The target is a rhodanese domain-containing protein with this sequence: MYEITPAEAKARLEAGEAKLIDVRERVEWETARIEGSELVPMGDLRQELQRLEALAEESLLVIVCHHGVRSLRVVNWLRSQGVDNCVSMAGGIERWSTQVDAAVPRY

The starting antibody Fv, numbered sequentially along each chain, is: VH: QVQLVQSGAEVKKPGSSVKVSCKASGGSFSKGHNSWVRQAPGQGLEWMGSIEPALRQTNYAQKFQGRVTITADESTSTAYMELSSLRSEDTAVYYCARVDYEYDDHWGQGTLVTVSS VL: DIQMTQSPSSVSASVGDRVTITCRASQGISDYLNWYQQKPGKAPKLLIYAADSLQSGVPSRFSGSGSGTDFTLTISSLQPEDFATYYCQQIYELLTFGQGTKVEIK

A model of the two together, with the target as the first chain:
């Protein structure tokens, strides 16, 4: 399964079973973000691969972007690199804002 | 605003190769998904492959595996598509296309490649 | 590769008609489905992304719906400038286009 819904992602994060990795650019993250997320822009992912692999051994990596397209590509890439414990949050922060937490601004 | 400018039309013989360039201006090259799409005369759109420069990841349509090579040079904001072992049925207009992270859609003007003996 | 099958392959319709084009994926693709319009001699233009989201500057007579395997593009009231070929595209795994639907205005 390559995707997780925002509602399911929230449940896993609240249970301490997942880590939220935001692959947007810093300016996007500063505009709006999910509290507790870690920013790892797409351009930095190759350098962070070993660390992400280690994190994935302990927790599900929930990868998020604005609309879900970048994060789905990141999940496909991570799995091609041997990091299998990862999923893309469907609909991204846009859907998180509309369906889970309206306090996160839309932009 | 982002503009994509492709190299000019080419006439090639069967069995040869072609390399088409696509230069982006007005935007960040590394913040987009770069695809190559061709269209034979009177036919539909056919995706050939793509590159995600941030991840240095290329993907190819199964039909073109082994014949197509897609690369990108971030320093010049230029993507390249090379198709080898050309046949007459490879005669087509070749487009580069980008959809940036905000769903802004950009297409090059197209490059006609004619393969004839 | 995921195969995308469009129907019909062509339609001839009058100004003001409602036109419906369908696209079927060979496997589930969630809502990772785009619709493109292409006019003769021009590059394609994105109309709809994420199955039902209208691209900026696209008239509201265009709409998209569907998820999973079955998707629909609708033109609610056909205008003379809408004669074109329409393509669906999945972006769930790799990219693939449907074979296209040509809309001709009488």

Every structure here is computed, and every effect comes from a prediction of the interface rather than a measurement.

Does heavy-chain K31L leave binding intact? Yes, predicted binding is essentially untouched. Lys31 forms a salt bridge with target Glu25, while leucine finds no lasting contact. The bridge from heavy-chain Glu52 to target Arg73 also disappears, so neither charge pair seems essential. The starting design remains the template, the best design so far, which changes only when a candidate beats it.

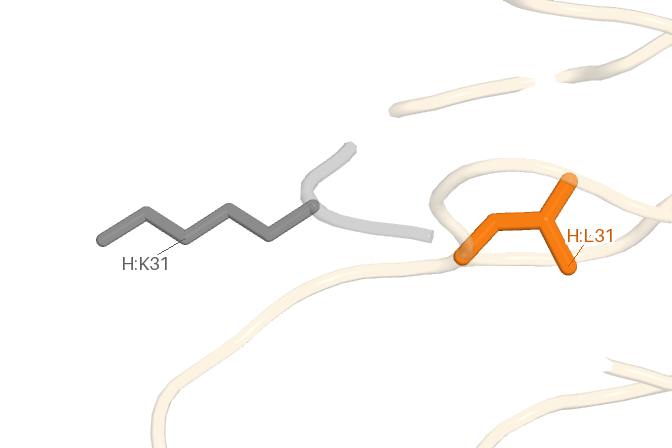
Heavy-chain K31L, with the old binder laid onto the new pose, has the old side chain in gray and the new in orange; target residues, blue elsewhere, are too distant to draw. Here and below, any dashes link polar atoms that lie close in one sampled model; a bond that most other predictions lack is treated as absent in the text.

Is heavy-chain R56L + light-chain I91T a gain or a loss for binding? Seemingly neither; the prediction is a wash. Leu56 still lies against target Arg46 and removes a pairing of positive charges, while the smaller Thr91 only grazes target Val69. The effects may cancel, or both may be small.

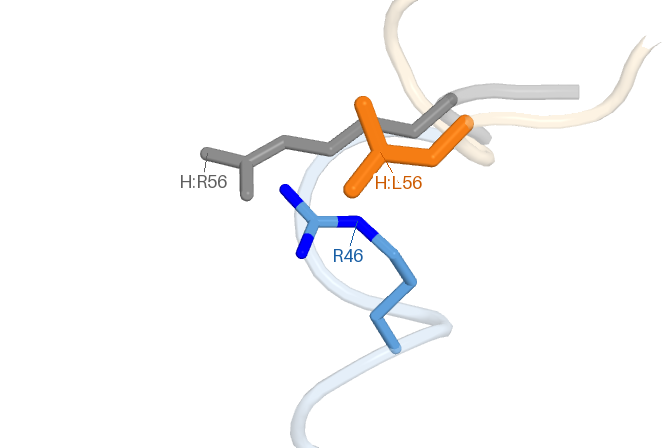
Heavy-chain R56L is shown with target Arg46.

Is heavy-chain Q57F a good or a bad idea for binding? A good idea: predicted affinity rises. In CDR-H2, Gln57 touches only target Trp77, whereas phenylalanine covers Asn76, Trp77 and Ser80 on the same target helix. Its broad ring plausibly buries more of that surface. This candidate becomes the template.

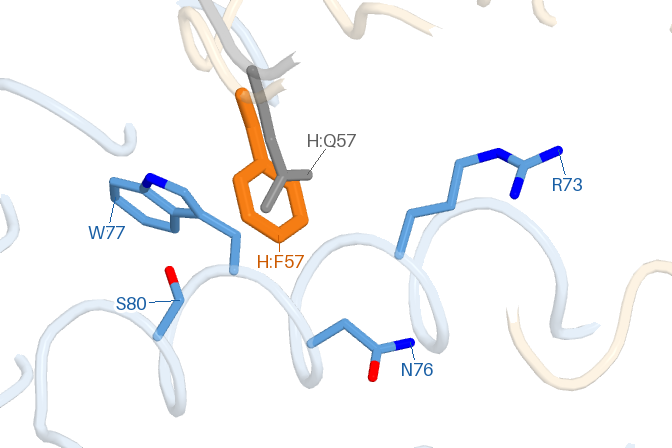
Heavy-chain Q57F is shown with target Arg73, Asn76, Trp77 and Ser80.

Is binding enhanced by heavy-chain F57L? No, it is predicted to be greatly diminished. Leucine keeps target Trp77 but loses Asn76 and Ser80. Being hydrophobic is apparently not enough here without the ring's reach and flat shape.

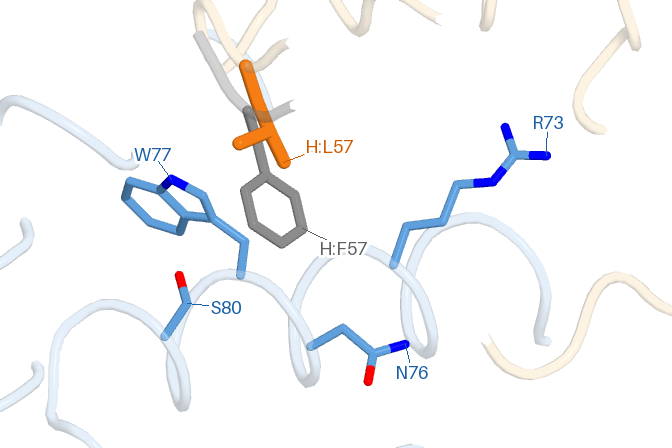
Heavy-chain F57L is shown with target Arg73, Asn76, Trp77 and Ser80.

Is light-chain L95I deleterious to binding? No, it is predicted to be neutral. Neither isomer makes steady contact with the target from this CDR-L3 position, so moving the side chain's branch point has little to act on.

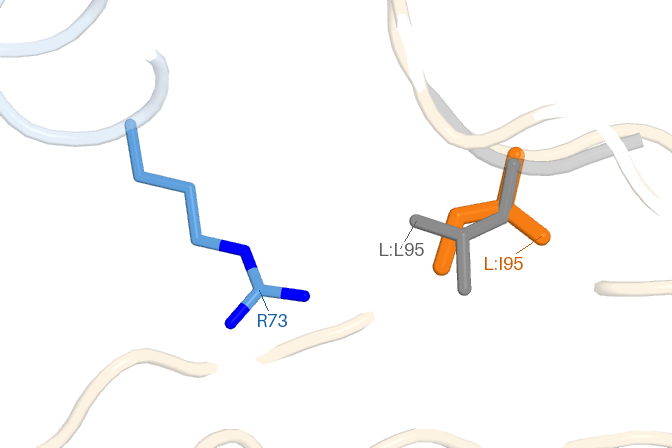
Light-chain L95I is shown with target Arg73.

How does heavy-chain H33F compare with the template in affinity? It is predicted to fall short. His33, in CDR-H1, rests against target Arg73 and hydrogen-bonds to it. Phenylalanine has no ring nitrogen for that bond and loses the contact, while heavy-chain Tyr103 lets go of target His67. New light-chain hydrogen bonds to target Tyr2 and Glu3 apparently do not compensate.

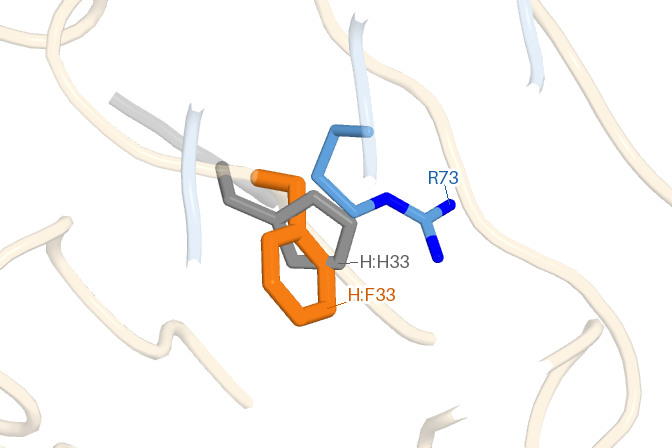
Heavy-chain H33F is shown with target Arg73.

Does heavy-chain G32A + H33F + R56G leave binding intact? No, it impairs predicted binding. Position 32 stays out of contact, Phe33 again loses the hydrogen bond to target Arg73, and Gly56 gives up most of the packing against target Arg46 along with the repulsion. This fits a preference for His33, though the three effects cannot be separated.

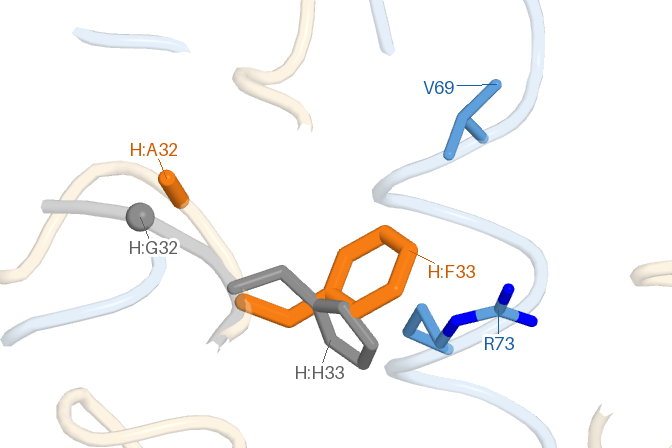
Heavy-chain G32A + H33F is shown with target Val69 and Arg73.

Is heavy-chain F57V + light-chain D31W a gain or a loss for binding? Seemingly a large loss, as modelled. Valine, like leucine, holds only Trp77 of the three target residues under Phe57. Trp31 lies against target Arg95 but cannot replace aspartate's salt bridge, and heavy-chain Lys31 loses its bridge to target Glu25. Given F57L, losing the ring could explain much of the drop.

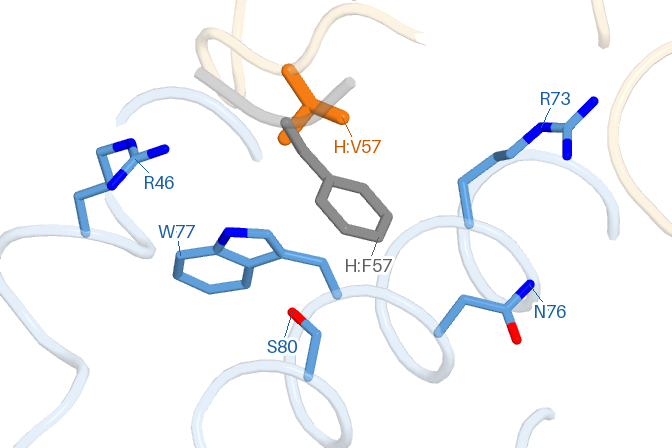
Heavy-chain F57V is shown with target Arg46, Arg73, Asn76, Trp77 and Ser80.

Is heavy-chain L55R + Y101L a good or a bad idea for binding? A bad idea: predicted binding drops sharply. In the template, Leu55 nestles among target Met42, Leu45 and Trp77, and Tyr101 meets target Glu25, Met42 and Arg70. The candidate cannot be placed reliably, so its contacts are unknown. A positive charge in a hydrophobic patch beside target Arg46 is one plausible cause.

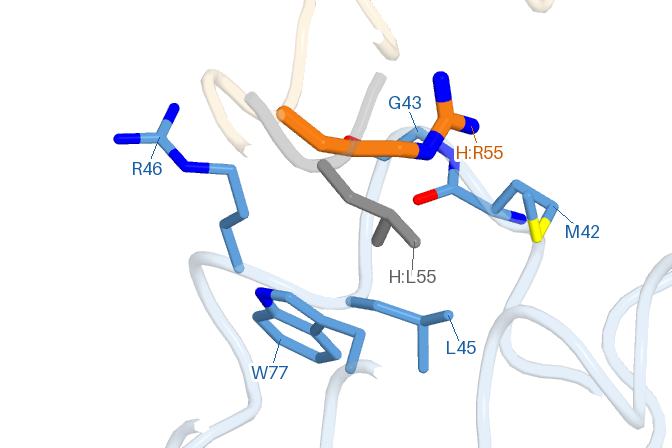
Heavy-chain L55R is laid onto the template's pose near target Met42, Leu45, Arg46 and Trp77.

Is binding enhanced by heavy-chain Y101K + light-chain S30D? Yes, predicted binding is enhanced. Lys101 keeps target Arg70 and trades Glu25 and Met42 for the target's acidic Glu28. Asp30 gains a salt bridge to target Arg95, despite sitting near the like-charged target Glu3. Heavy-chain Glu52 and Ala54 leave target Met42, but heavy-chain Glu102 now meets target Cys65 and His66 and bonds to the His67 backbone. Either mutation could be responsible, and both enter the template.

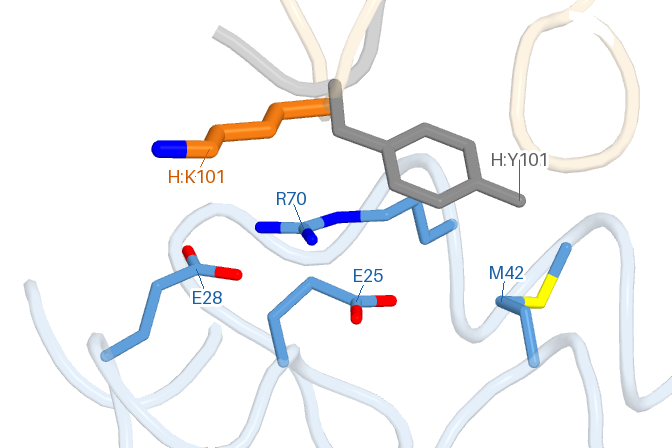
Heavy-chain Y101K is shown with target Glu25, Glu28, Met42 and Arg70.

Is light-chain E93N deleterious to binding? No, the computed effect is neutral. Neither side chain holds a steady contact with the target, so the charge seems dispensable in this template.

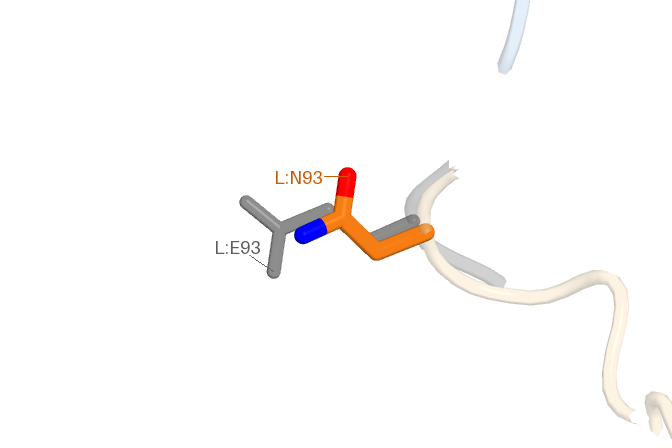
Light-chain E93N is shown with no target residue near enough to draw.

How does heavy-chain L55I + E102Y + light-chain I91H compare with the template in affinity? It is predicted to fall far short. Glu102, in CDR-H3, hydrogen-bonds to the target backbone from His67 through Arg70 and forms a salt bridge with Arg70. Tyrosine abandons this network for target Glu28 and His66. Ile55 keeps its target partners and adds Arg46, and His91 still touches target Val69, so the missing carboxylate is the likeliest cause.

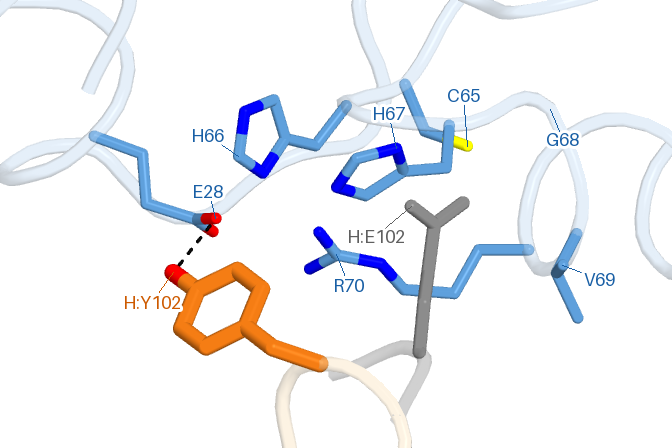
Heavy-chain E102Y is shown with target Glu28 and Cys65 through Arg70.

Does heavy-chain L55I + V99Y leave binding intact? Yes, modelled binding is essentially untouched. Ile55 retains target Leu45 and Trp77, adding contact with Arg46 and a backbone hydrogen bond to Trp77, though some packing is lost elsewhere. Position 99 stays out of contact. Isoleucine thus seems tolerated, which points away from it as the cause of the previous loss.

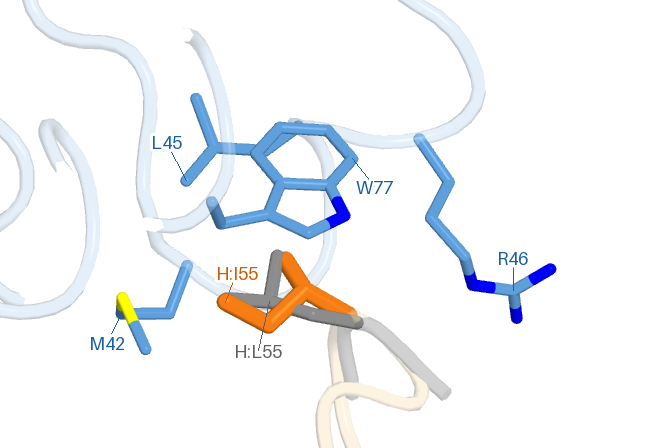
Heavy-chain L55I is shown with target Met42, Leu45, Arg46 and Trp77.

Is heavy-chain L55D + R56Y + light-chain Y92M a gain or a loss for binding? Seemingly a large loss, by prediction. In the template, Leu55 covers target Leu45 and Trp77, Arg56 meets target Arg46, and Tyr92 lies on target Glu3 and Leu72. No trustworthy arrangement emerges for the candidate. Charge at position 55 is again suspect, although neither charged replacement is tested alone.

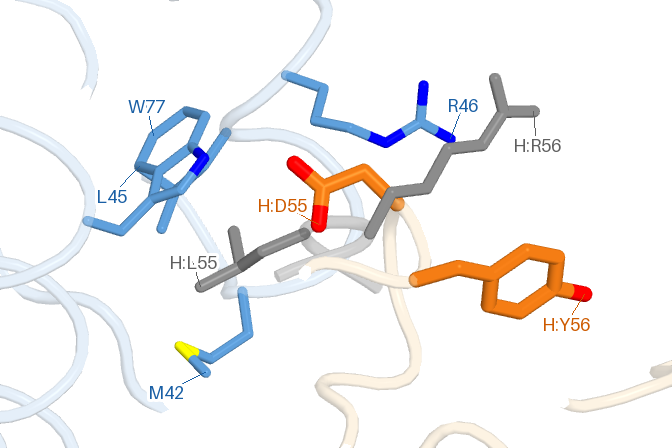
Heavy-chain L55D + R56Y is laid onto the template's pose near target Met42, Leu45, Arg46 and Trp77.

Is heavy-chain Y103W + light-chain Y32F a good or a bad idea for binding? A bad idea: predicted binding drops. The bulkier Trp103 keeps target Val69 but loses His67. Phe32 preserves the ring's packing but, lacking a hydroxyl, forfeits hydrogen bonds to target Glu3 and the Gly91 backbone. Light-chain Asp30 also loses its bridge to target Arg95. Either tyrosine, or both, may matter.

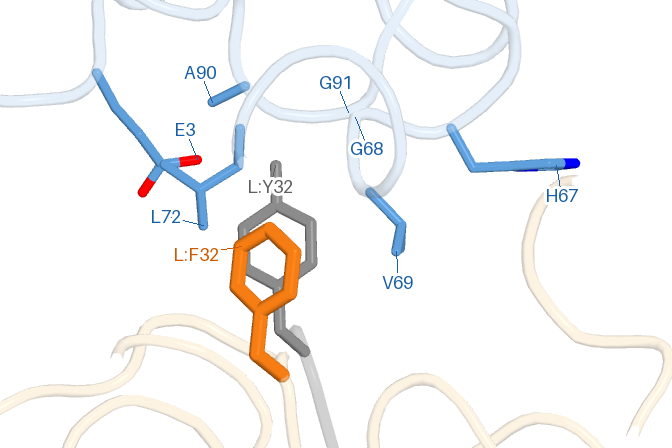
Light-chain Y32F is shown with target residues including Glu3, Gly68, Val69, Leu72 and Gly91.

Is binding enhanced by heavy-chain E102D? No, it is predicted to be essentially unaltered. The shorter aspartate keeps the salt bridge to target Arg70 and the bonds to the His67 and Arg70 backbone. It loses those to target Gly68 and Val69, along with contact at Cys65 and His66. Placing a carboxylate here seems to matter more than completing the network.

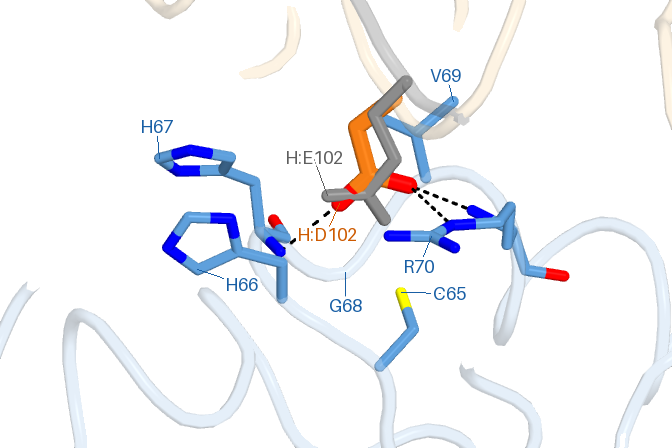
Heavy-chain E102D is shown with target Cys65 through Arg70.

Is light-chain Y92F deleterious to binding? No, it is neutral in the prediction. Phenylalanine sits against target Glu3 and Leu72 just as tyrosine does, suggesting that this hydroxyl contributes little.

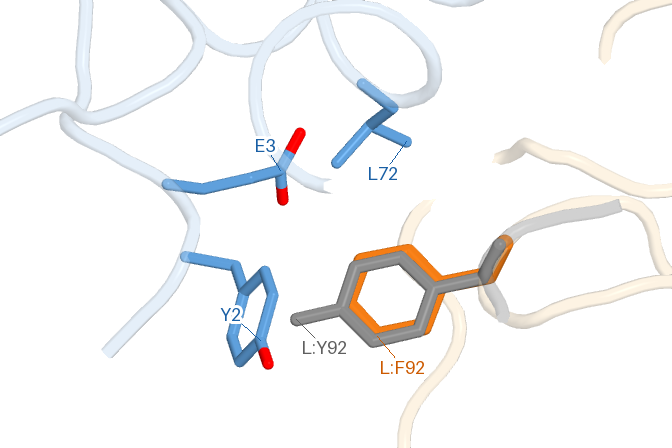
Light-chain Y92F is shown with target Tyr2, Glu3 and Leu72.

How does heavy-chain K31L + E52L + E102D compare with the template in affinity? It is predicted to outperform the template, and replaces it. Leu31 and Leu52 give up salt bridges to target Glu25 and Arg73, respectively, and both settle against target Met42. Asp102 keeps the bridge to target Arg70, and light-chain Ile91 gains a backbone hydrogen bond to target Arg73. Burying the hydrophobic methionine plausibly outweighs the lost charge pairs. K31L, on the starting design, and E102D are each neutral alone, which points to E52L or the combination without settling which.

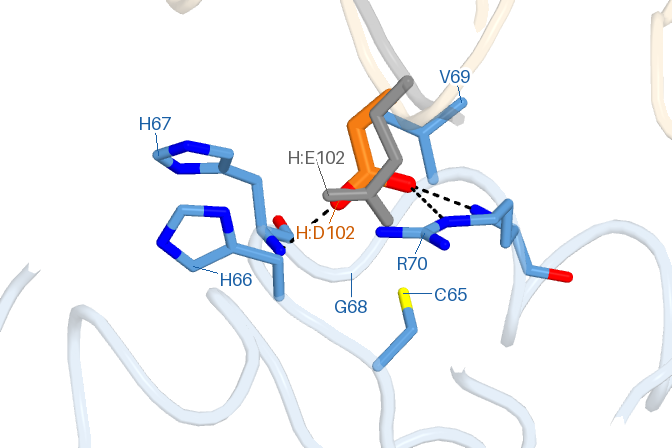
Heavy-chain E102D is shown in this candidate with target Cys65 through Arg70.

The best design overall carries heavy-chain K31L + E52L + Q57F + Y101K + E102D and light-chain S30D. It is predicted to bind far better than the starting design, with a confidently modelled interface. Its sequence is: VH: QVQLVQSGAEVKKPGSSVKVSCKASGGSFSLGHNSWVRQAPGQGLEWMGSILPALRFTNYAQKFQGRVTITADESTSTAYMELSSLRSEDTAVYYCARVDKDYDDHWGQGTLVTVSS VL: DIQMTQSPSSVSASVGDRVTITCRASQGIDDYLNWYQQKPGKAPKLLIYAADSLQSGVPSRFSGSGSGTDFTLTISSLQPEDFATYYCQQIYELLTFGQGTKVEIK

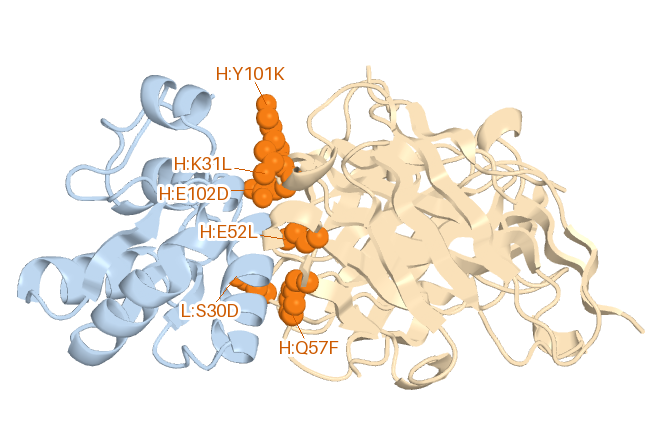
The final complex has the target in pale blue, the binder in pale orange and the side chains that differ from the start as orange spheres.

Against this target, the predictions favor a hydrophobic heavy-chain face. The clearest preference is for Phe57, spanning target Asn76, Trp77 and Ser80. Evidence from combined mutations supports leucine or isoleucine at heavy-chain 55, against target Leu45 and Trp77, and leucines at heavy-chain 31 and 52, around target Met42.

They also favor polar anchors: an acid of either length at heavy-chain 102 for the target's His67 to Arg70 stretch, and heavy-chain His33 beside target Arg73. Less directly, they support light-chain aspartates at 30 and 31 facing target Arg95, along with heavy-chain Lys101 and Tyr103 and light-chain Tyr32. Either tyrosine or phenylalanine serves at light-chain 92.

The predictions argue against a smaller aliphatic side chain at heavy-chain 57 and phenylalanine at heavy-chain 33. Less certainly, they warn against adding a charge at heavy-chain 55 or removing the carboxylate at heavy-chain 102.